Tuning a nanobody against a RelE family toxin

The target, a RelE family toxin from a Nocardioidaceae toxin-antitoxin system: MKTEPHISGSAQNDIAHALEWSFETFGAAAEARYAALVAAAIAHAAQGPDGLGFKKRAELPGDVLSWHLSQSIMHSAGGRVRKPRHVLICRWVGDQLQVARLLHEVQDPALNFDPTTDWA

The starting nanobody: QVQLQESGGGSVQAGGSLTLSCAASGYLVILFSKGWFRQAPGKENEGVAAISGATGRTTYADSVKGRFTISRDNAKDTVYLRMNSLKPEDTAIYYCASGFAASLDSGEYDYWGQGTQVTVSS

Computed backbone of the complex, before any changes:
Amino acid sequence: MKTEPHISGSAQNDIAHALEWSFETFGAAAEARYAALVAAAIAHAAQGPDGLGFKKRAELPGDVLSWHLSQSIMHSAGGRVRKPRHVLICRWVGDQLQVARLLHEVQDPALNFDPTTDWA
Amino acid sequence: QVQLQESGGGSVQAGGSLTLSCAASGYLVILFSKGWFRQAPGKENEGVAAISGATGRTTYADSVKGRFTISRDNAKDTVYLRMNSLKPEDTAIYYCASGFAASLDSGEYDYWGQGTQVTVSS
């Protein structure tokens, strides 16, 4: 990877909310494992735009991709997260991966992603 | 791949104050939690304070509650430990550590700084 990924303010908030829920529900060890998985997934996705975990999101404006955290379970250090439920909403700008959101898999991106603000 | 550099250590008289800084760099460092640990001569490494990278949640050792404050500046990837009402018992080498858990357990941390000396005299 040549350029460090950009994690937007919206994505940072999403990550914080997911980790808060994990802590409240399963405790600090579970929170730490999920944080490690999120970091590993961003790093895994950032290896290149031809990664097998990318799914084109043609229903969204632009060249938006998604990457389900389950694609990266084997890339996480420490304890394994058994059934991750979140999806990164991403795009490539040149050689930089940009992450706009971390959405729960049941959330419809068309209703939960704003392309005018969520990339910042 | 995270690197940590402490600064701000020094000597003060009891009742004084110091602020330690931990500058972090590395891949995706904004997602990492940070902790402060200390080790006095002849004593075990002791967790002092920790802050979650993602949520900002803090935790403190009972011995420093009300006197020490951990905080962060994500724009600078820097974590601070503001130490007030210092006691001779606070004399130690202070280490910054980074990992995914905001914990006082040193085993939860993967990356460690070089340490900075804090000396509190009577």
């Amino acid at each position: 990877m040549k350029t460090e990924p950009h994690i937007s303010g919206s994505a940072q908030n999403d990550i914080a909310h997911a980790l808060e829920w994990s802590f409240e529900t399963f405790g600090a060890a579970a929170e730490a494992r999920y944080a490690a998985l999120v970091a590993a997934a961003i790093a895994h996705a950032a290896q290149g735009p031809d990664g097998l975990g990318f799914k084109k999101r043609a229903e969204l404006p632009g060249d938006v991709l998604s990457w389900h955290l389950s694609q990266s379970i084997m890339h996480s250090a420490g304890g394994r997260v058994r059934k991750p439920r979140h999806v990164l909403i991403c795009r490539w700008v040149g050689d930089q991966l940009q992450v706009a959101r971390l959405l729960h898999e049941v959330q419809d991106p068309a209703l939960n992603f704003d392309p005018t603000t969520d990339w910042a | 791949q995270v690197q940590l550099q402490e600064s701000g250590g020094g000597s003060v008289q009891a009742g004084g104050s110091l602020t330690l800084s931990c500058a972090a760099s590395g891949y995706l460092v904004i997602l990492f939690s940070k902790g402060w640990f200390r080790q006095a001569p002849g004593k075990e490494n002791e967790g002092v304070a920790a802050i979650s990278g993602a949520t900002g949640r803090t935790t403190y050792a009972d011995s420093v509650k009300g006197r020490f404050t951990i905080s962060r500046d994500n724009a600078k990837d820097t974590v601070y430990l503001r130490m007030n009402s210092l006691k001779p018992e606070d004399t130690a080498i202070y280490y910054c550590a980074s990992g995914f858990a905001a914990s006082l357990d040193s085993g939860e941390y993967d990356y460690w700084g070089q340490g900075t000396q804090v000396t509190v005299s009577s």

The site is a largely helical, alanine-rich surface beside a loop near the target's N-terminus. In the nanobody's CDR1, Tyr27, Leu28 and Leu31 cover target loop residues Glu4, Pro5 and Ile7 and the neighboring helical surface. In CDR2, Thr55 meets target Ala16 and Glu20, while Arg57 lies against target Phe23 and forms a salt bridge with target Glu31. In CDR3, Phe100 rests on target Ala32, Ala35, Ala36 and Ala39.

Every structure and binding outcome here comes from a computer prediction, with nothing measured. Residues are numbered sequentially along each chain, without an antibody numbering scheme. All swaps are in the nanobody, and each step is made on the running best and compared with it.

1. S52R, in CDR2, is expected to hurt. Ser52 only grazes target Glu31, whereas arginine forms a salt bridge with it and reaches target Phe23. But the nanobody's Arg57 loses its own bridge to Glu31, and CDR1 contacts shift, so the new pairing may merely displace an existing one.

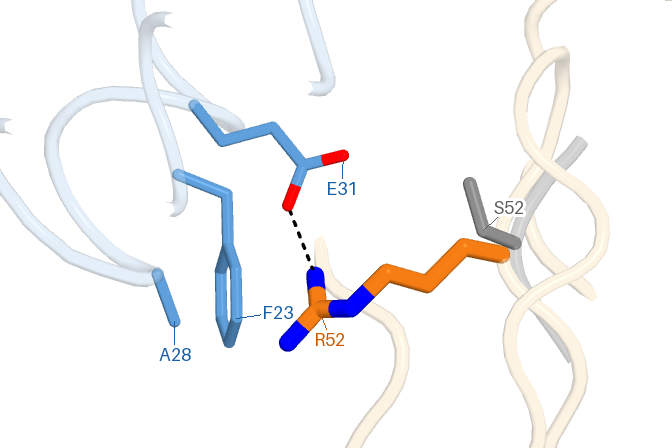
S52R near target Phe23, Ala28 and Glu31, with the old side chain gray, the new one orange and target residues blue. These views use one predicted model apiece and draw its polar contacts as dashes; the text follows the consensus of the predictions, so the two can differ.

2. A101E, in CDR3, underperforms in silico. Alanine just brushes target Ala32, while glutamate lies against both Ala28 and Ala32. Those methyl groups offer a charge no partner, a possible cost. CDR1 also rearranges, with Leu28 leaving target Pro5 and Leu31 leaving target Ile7.

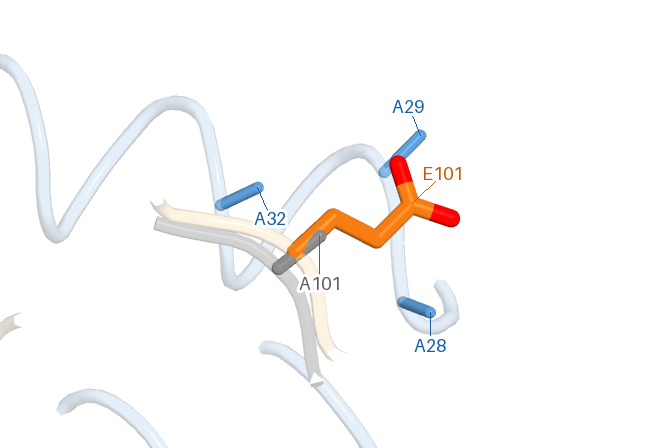
A101E beside target Ala28, Ala29 and Ala32.

3. A54L in CDR2 and F100Y in CDR3 together outperform the start in silico, and become the running best. Ala54 hardly reaches the target, but leucine settles against its Gln12, Ile15 and Ala16. Tyr100 keeps a ring over target Ala35, Ala36 and Ala39, though it lets go of Ala32. Extra nonpolar burial at 54 is a plausible explanation, but neither swap is tested alone.

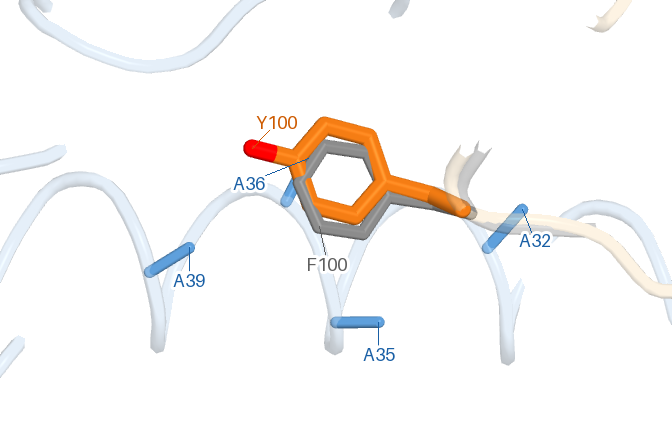
F100Y with target Ala32, Ala35, Ala36 and Ala39.

4. Y27L in CDR1 with A101I in CDR3 is expected to hurt. Tyr27 spans target Glu4, Pro5 and Ala43, and the smaller leucine keeps only Pro5. Ile101 gains target Ala28 and Ala32, but Leu28 and Leu31 slip from target Pro5 and Ile7. That slip also accompanies glutamate at 101, so either swap could be responsible.

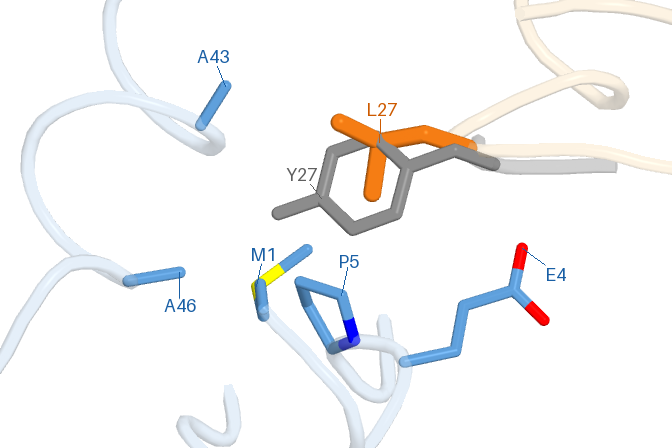
Y27L with target Glu4, Pro5 and Ala43.

5. S52R, now alongside Leu54 and Tyr100, makes no real difference in silico and is not kept. Arginine again turns a glancing contact with target Glu31 into a salt bridge, and this time Arg57 keeps its own. Sparing that bridge may be why the penalty from step 1 disappears.

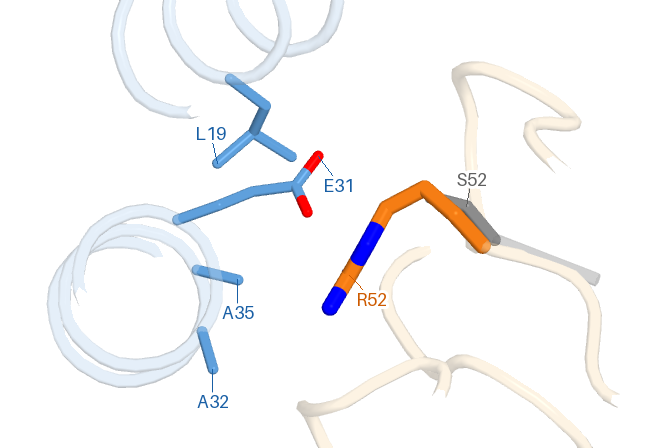
S52R with target Leu19, Glu31, Ala32 and Ala35.

6. A102V, in CDR3, is expected to help and joins the running best. Alanine has no lasting contact with the target, and valine only skims its Glu31. The contacts do little to explain the gain, although a branched side chain might steady the loop.

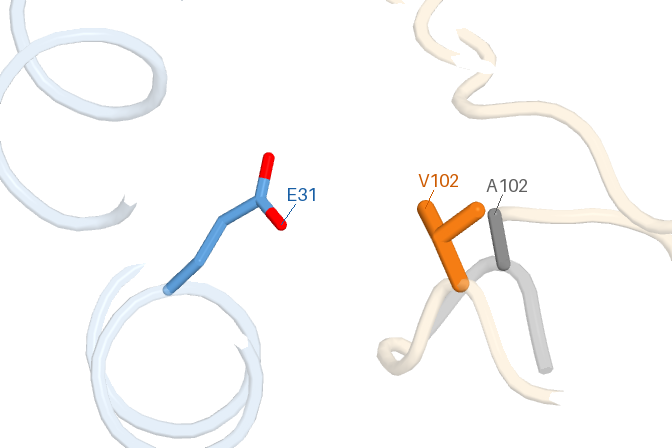
A102V near target Glu31.

7. With G26P in CDR1 and R57Y in CDR2, the design underperforms badly in silico. Gly26 had been brushing target Glu4, and Arg57 holding target Phe23 and Glu31, but the variant cannot be placed reliably, so its contacts are unknown. Proline restricts the backbone and tyrosine cannot make a salt bridge, and either could matter.

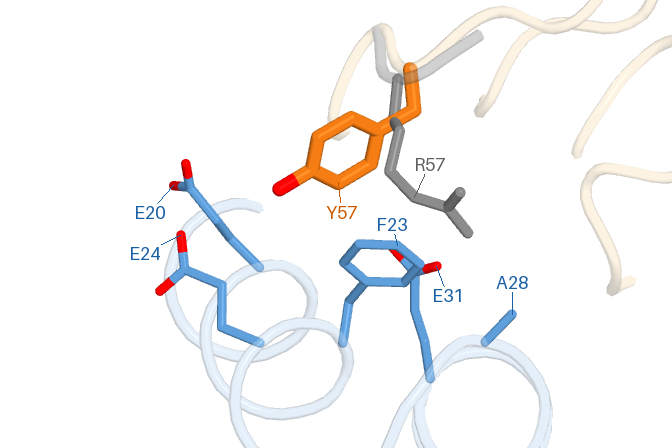
R57Y with target Glu20, Phe23, Glu24 and Glu31.

8. V102I is expected to hurt. Isoleucine skims target Glu31 just as valine does. Over in CDR2, Arg57 gains a salt bridge to target Glu20, while Thr55 loses a contact it had picked up with target Leu19. These shifts give no clear explanation, but valine fares better here than either its smaller or its larger relative.

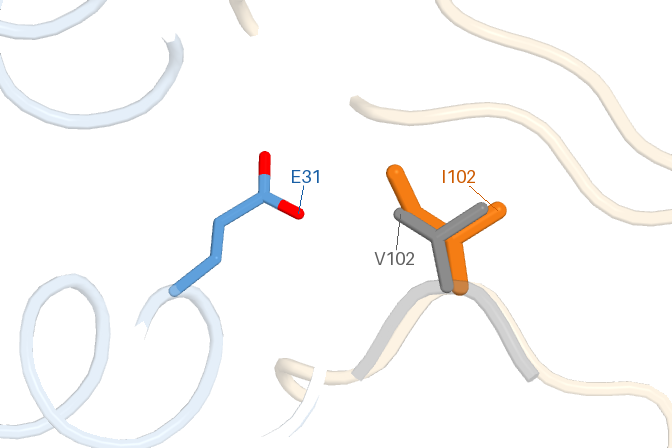
V102I near target Glu31.

9. L31K in CDR1 plus Y100H in CDR3 is expected to hurt a great deal. Leu31 sits against target Ile7 and Ala39, whereas lysine finds no stable contact. Histidine keeps target Ala35 and Ala36 but gives up Ala32 and Ala39, which Tyr100 covers in the running best. The nanobody's Phe32 moves onto the helix, and Leu28 loses its backbone hydrogen bond to target Glu4. Both swaps bring polarity to a greasy surface, a likely mismatch.

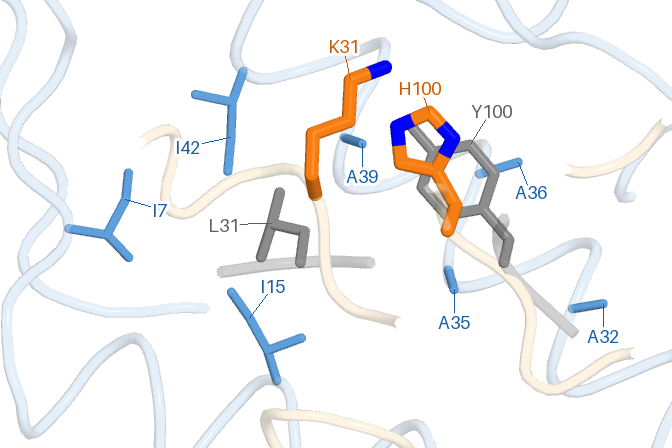
Y100H and L31K with target Ile7, Ala35, Ala36 and Ala39.

10. The CDR2 pair T55Y and R57L falls far short of the running best in silico. Tyr55 retains target Ala16 and Glu20 but loses Leu19. Leu57 still touches target Phe23, yet has no charge for Glu31. The whole nanobody shifts, perhaps from added bulk, the missing salt bridge or both.

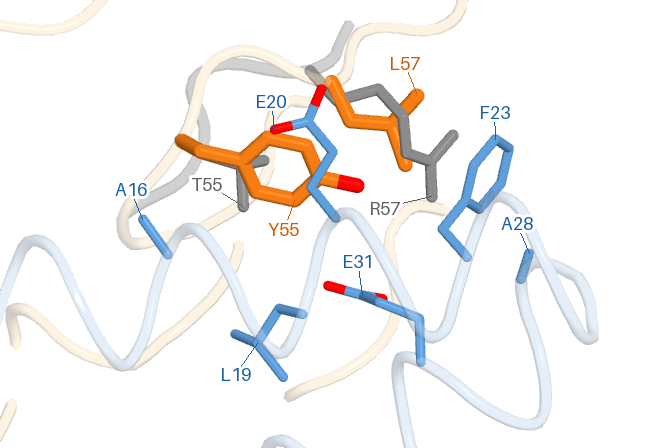
T55Y and R57L with target Ala16, Glu20, Phe23 and Glu31.

11. S52R combined with G53M, both in CDR2, outperforms in silico, and the pair is carried forward. Position 52 goes from no lasting contact to a salt bridge with target Glu31, while neither glycine nor methionine at 53 engages the target. Leu31 gains target Ile15, and Thr55 loses target Leu19. Since S52R alone brought no benefit earlier, Met53 or Val102 may set up the loops to suit it, though this is untested.

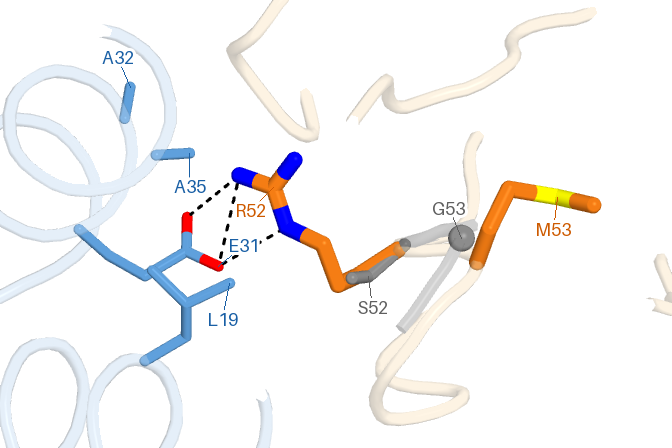
S52R and G53M with target Leu19, Glu31, Ala32 and Ala35.

12. L28N in CDR1 and R57N in CDR2 are expected to hurt severely. Leu28 hydrogen-bonds to target Glu4 through the backbone and nestles against Pro5 and Ile42, while asparagine only grazes that area. Asn57 releases both target Phe23 and Glu31. The short, polar replacements appear to loosen both ends of the interface.

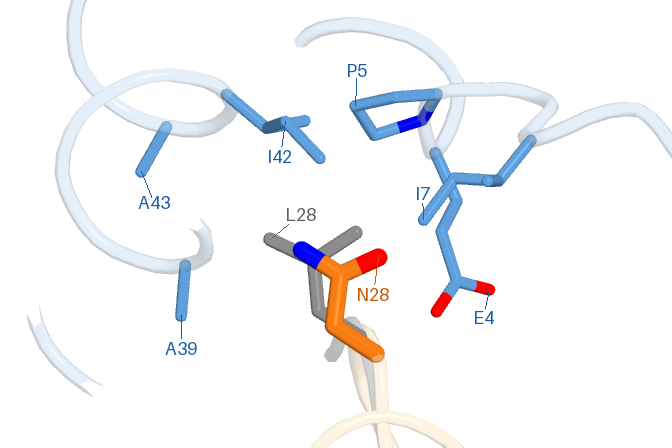
L28N with target Glu4, Pro5, Ile7 and Ile42.

13. L31R in CDR1 with A101K in CDR3 underperforms by a wide margin in silico. No trustworthy placement emerges, so the new contacts cannot be read. Leu31 had been touching target Ile7, Ile15 and Ala39, and Ala101 brushing target Ala32. Positive charges probably suit these nonpolar surroundings poorly.

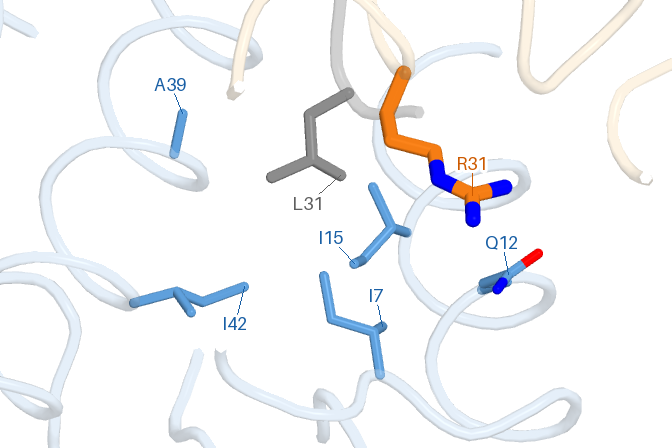
L31R, laid onto the earlier design's pose, with target Ile7, Ile15 and Ala39.

14. G26R and L31I, both in CDR1, are expected to hurt. Arg26 loses glycine's faint touch on target Glu4 despite their opposite charges. Ile31 keeps target Ala39 but trades Ile7 and Ile15 for Ala35 and Val38, and Leu28 loses its hold on target Glu4 and Pro5. Shape may matter at 31 as well as greasiness, although Arg26 could share the blame.

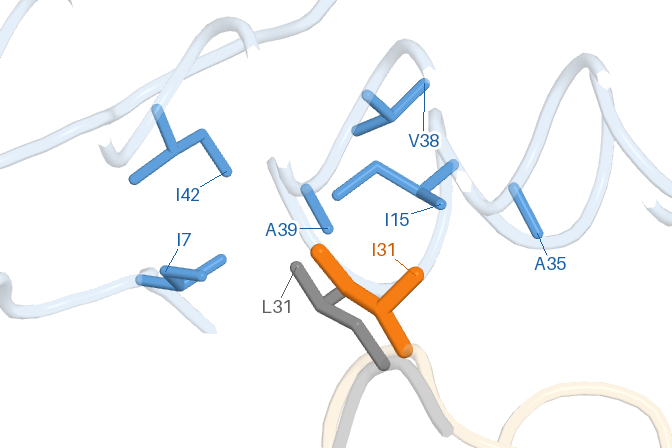
L31I with target Ile7, Ile15, Ala35, Val38 and Ala39.

15. For L54I with R57L, in CDR2, the result is heavy underperformance in silico. Ile54 keeps leucine's contacts with target Gln12 and Ile15 and adds Ala16. Leu57 again stays on target Phe23 without the bridge to Glu31. That lost charge pairing is the more visible suspect, but the swaps are not separated.

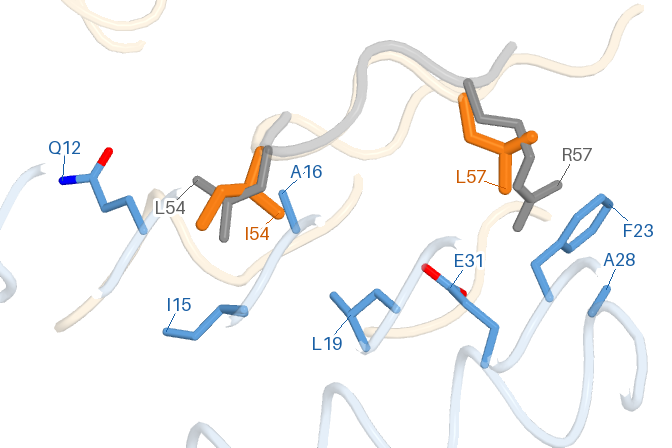
L54I and R57L with target Gln12, Ile15, Phe23 and Glu31.

16. G26L in CDR1 and T55G in CDR2 come out about level in silico, and are left behind. Leu26 stays clear of the target, where glycine brushed Glu4. Gly55 gives up threonine's contact with target Glu20 and only skims Ala16, while Arg52 picks up target Leu19. Thr55 seems dispensable, unless that new contact or Leu26 compensates.

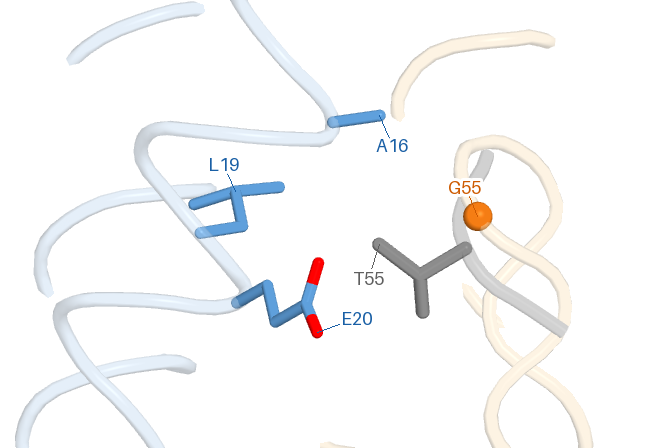
T55G with target Ala16, Leu19 and Glu20.

17. R57V on its own is expected to hurt. Valine, short and uncharged, loses both the contact with target Phe23 and the salt bridge to Glu31, while Leu28 gains target Ala39. This swap isolates position 57 and suggests that Arg57 matters even with Arg52 present.

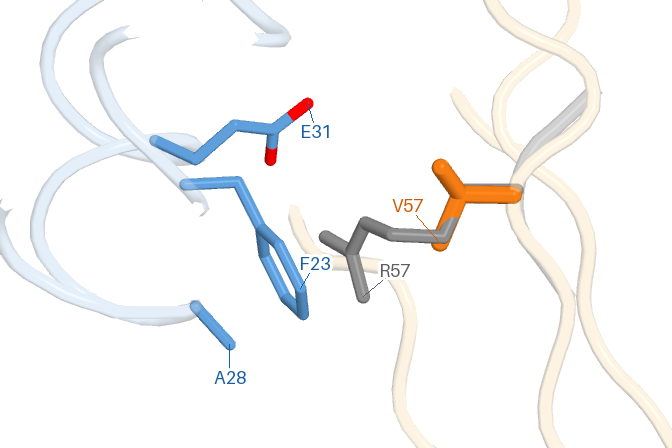
R57V with target Phe23, Ala28 and Glu31.

18. L28Y in CDR1 with Y100K in CDR3 underperforms in silico. Tyr28 preserves leucine's backbone hydrogen bond and contacts and adds target Ala43, though neighboring Tyr27 loses target Pro5. Lys100 keeps only Ala36 of the target alanines that tyrosine covered. Losing the ring over that flat patch may outweigh anything gained at 28.

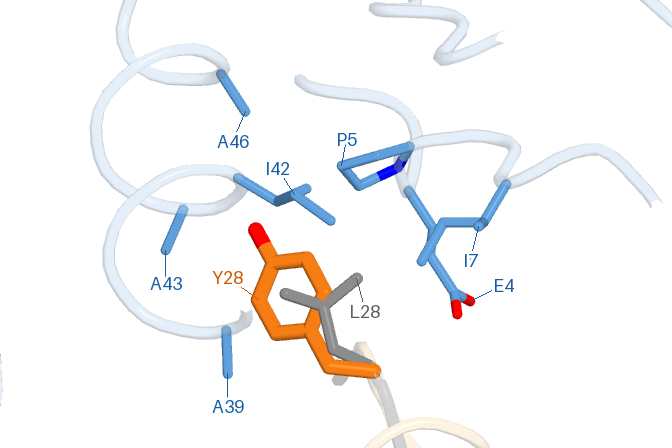
L28Y with target Glu4, Pro5, Ile42 and Ala43.

The overall best is the design from step 11, carrying S52R, G53M, A54L, F100Y and A102V. It far outperforms the start in silico, and its interface is predicted with confidence.

Its sequence: QVQLQESGGGSVQAGGSLTLSCAASGYLVILFSKGWFRQAPGKENEGVAAIRMLTGRTTYADSVKGRFTISRDNAKDTVYLRMNSLKPEDTAIYYCASGYAVSLDSGEYDYWGQGTQVTVSS

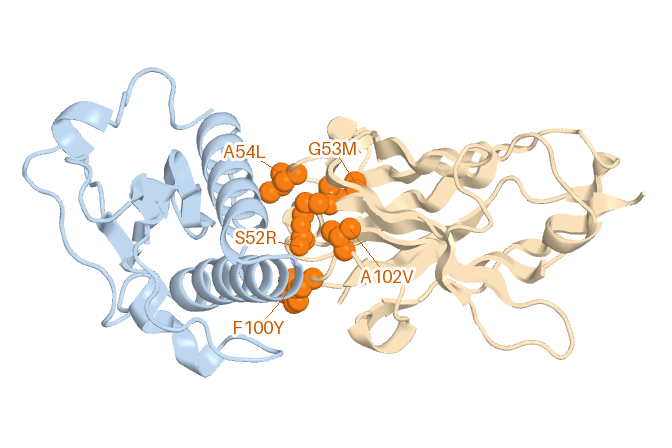
The final complex, with the target pale blue, the nanobody pale orange and side chains that differ from the start as orange spheres.

For this target, the predictions favor broad nonpolar coverage with positive charge aimed at its Glu31. In CDR1, that means Tyr27 across target Glu4, Pro5 and Ala43, Leu28 against Pro5 and Ile42 with its backbone bond to Glu4, and Leu31 against Ile7, Ile15 and Ala39. In CDR3, they favor a large aromatic at 100 over target Ala35, Ala36 and Ala39, a small residue at 101 and valine at 102.

In CDR2, the favored residues are leucine at 54 against target Gln12 and Ile15, and arginine at 57, long enough to lie along target Phe23 and charged to pair with Glu31. Arg52 adds another bridge, but comes out ahead only in the design that also has Met53 and Val102. Thr55 touches target Ala16 and Glu20 yet looks less essential.

The predictions argue against replacing Arg57, putting polar or charged side chains at 28, 31 or 100, and enlarging 101, though much of that evidence comes from paired swaps. They also give little reward for new contacts that come at the expense of CDR1's hold on the target's N-terminal loop.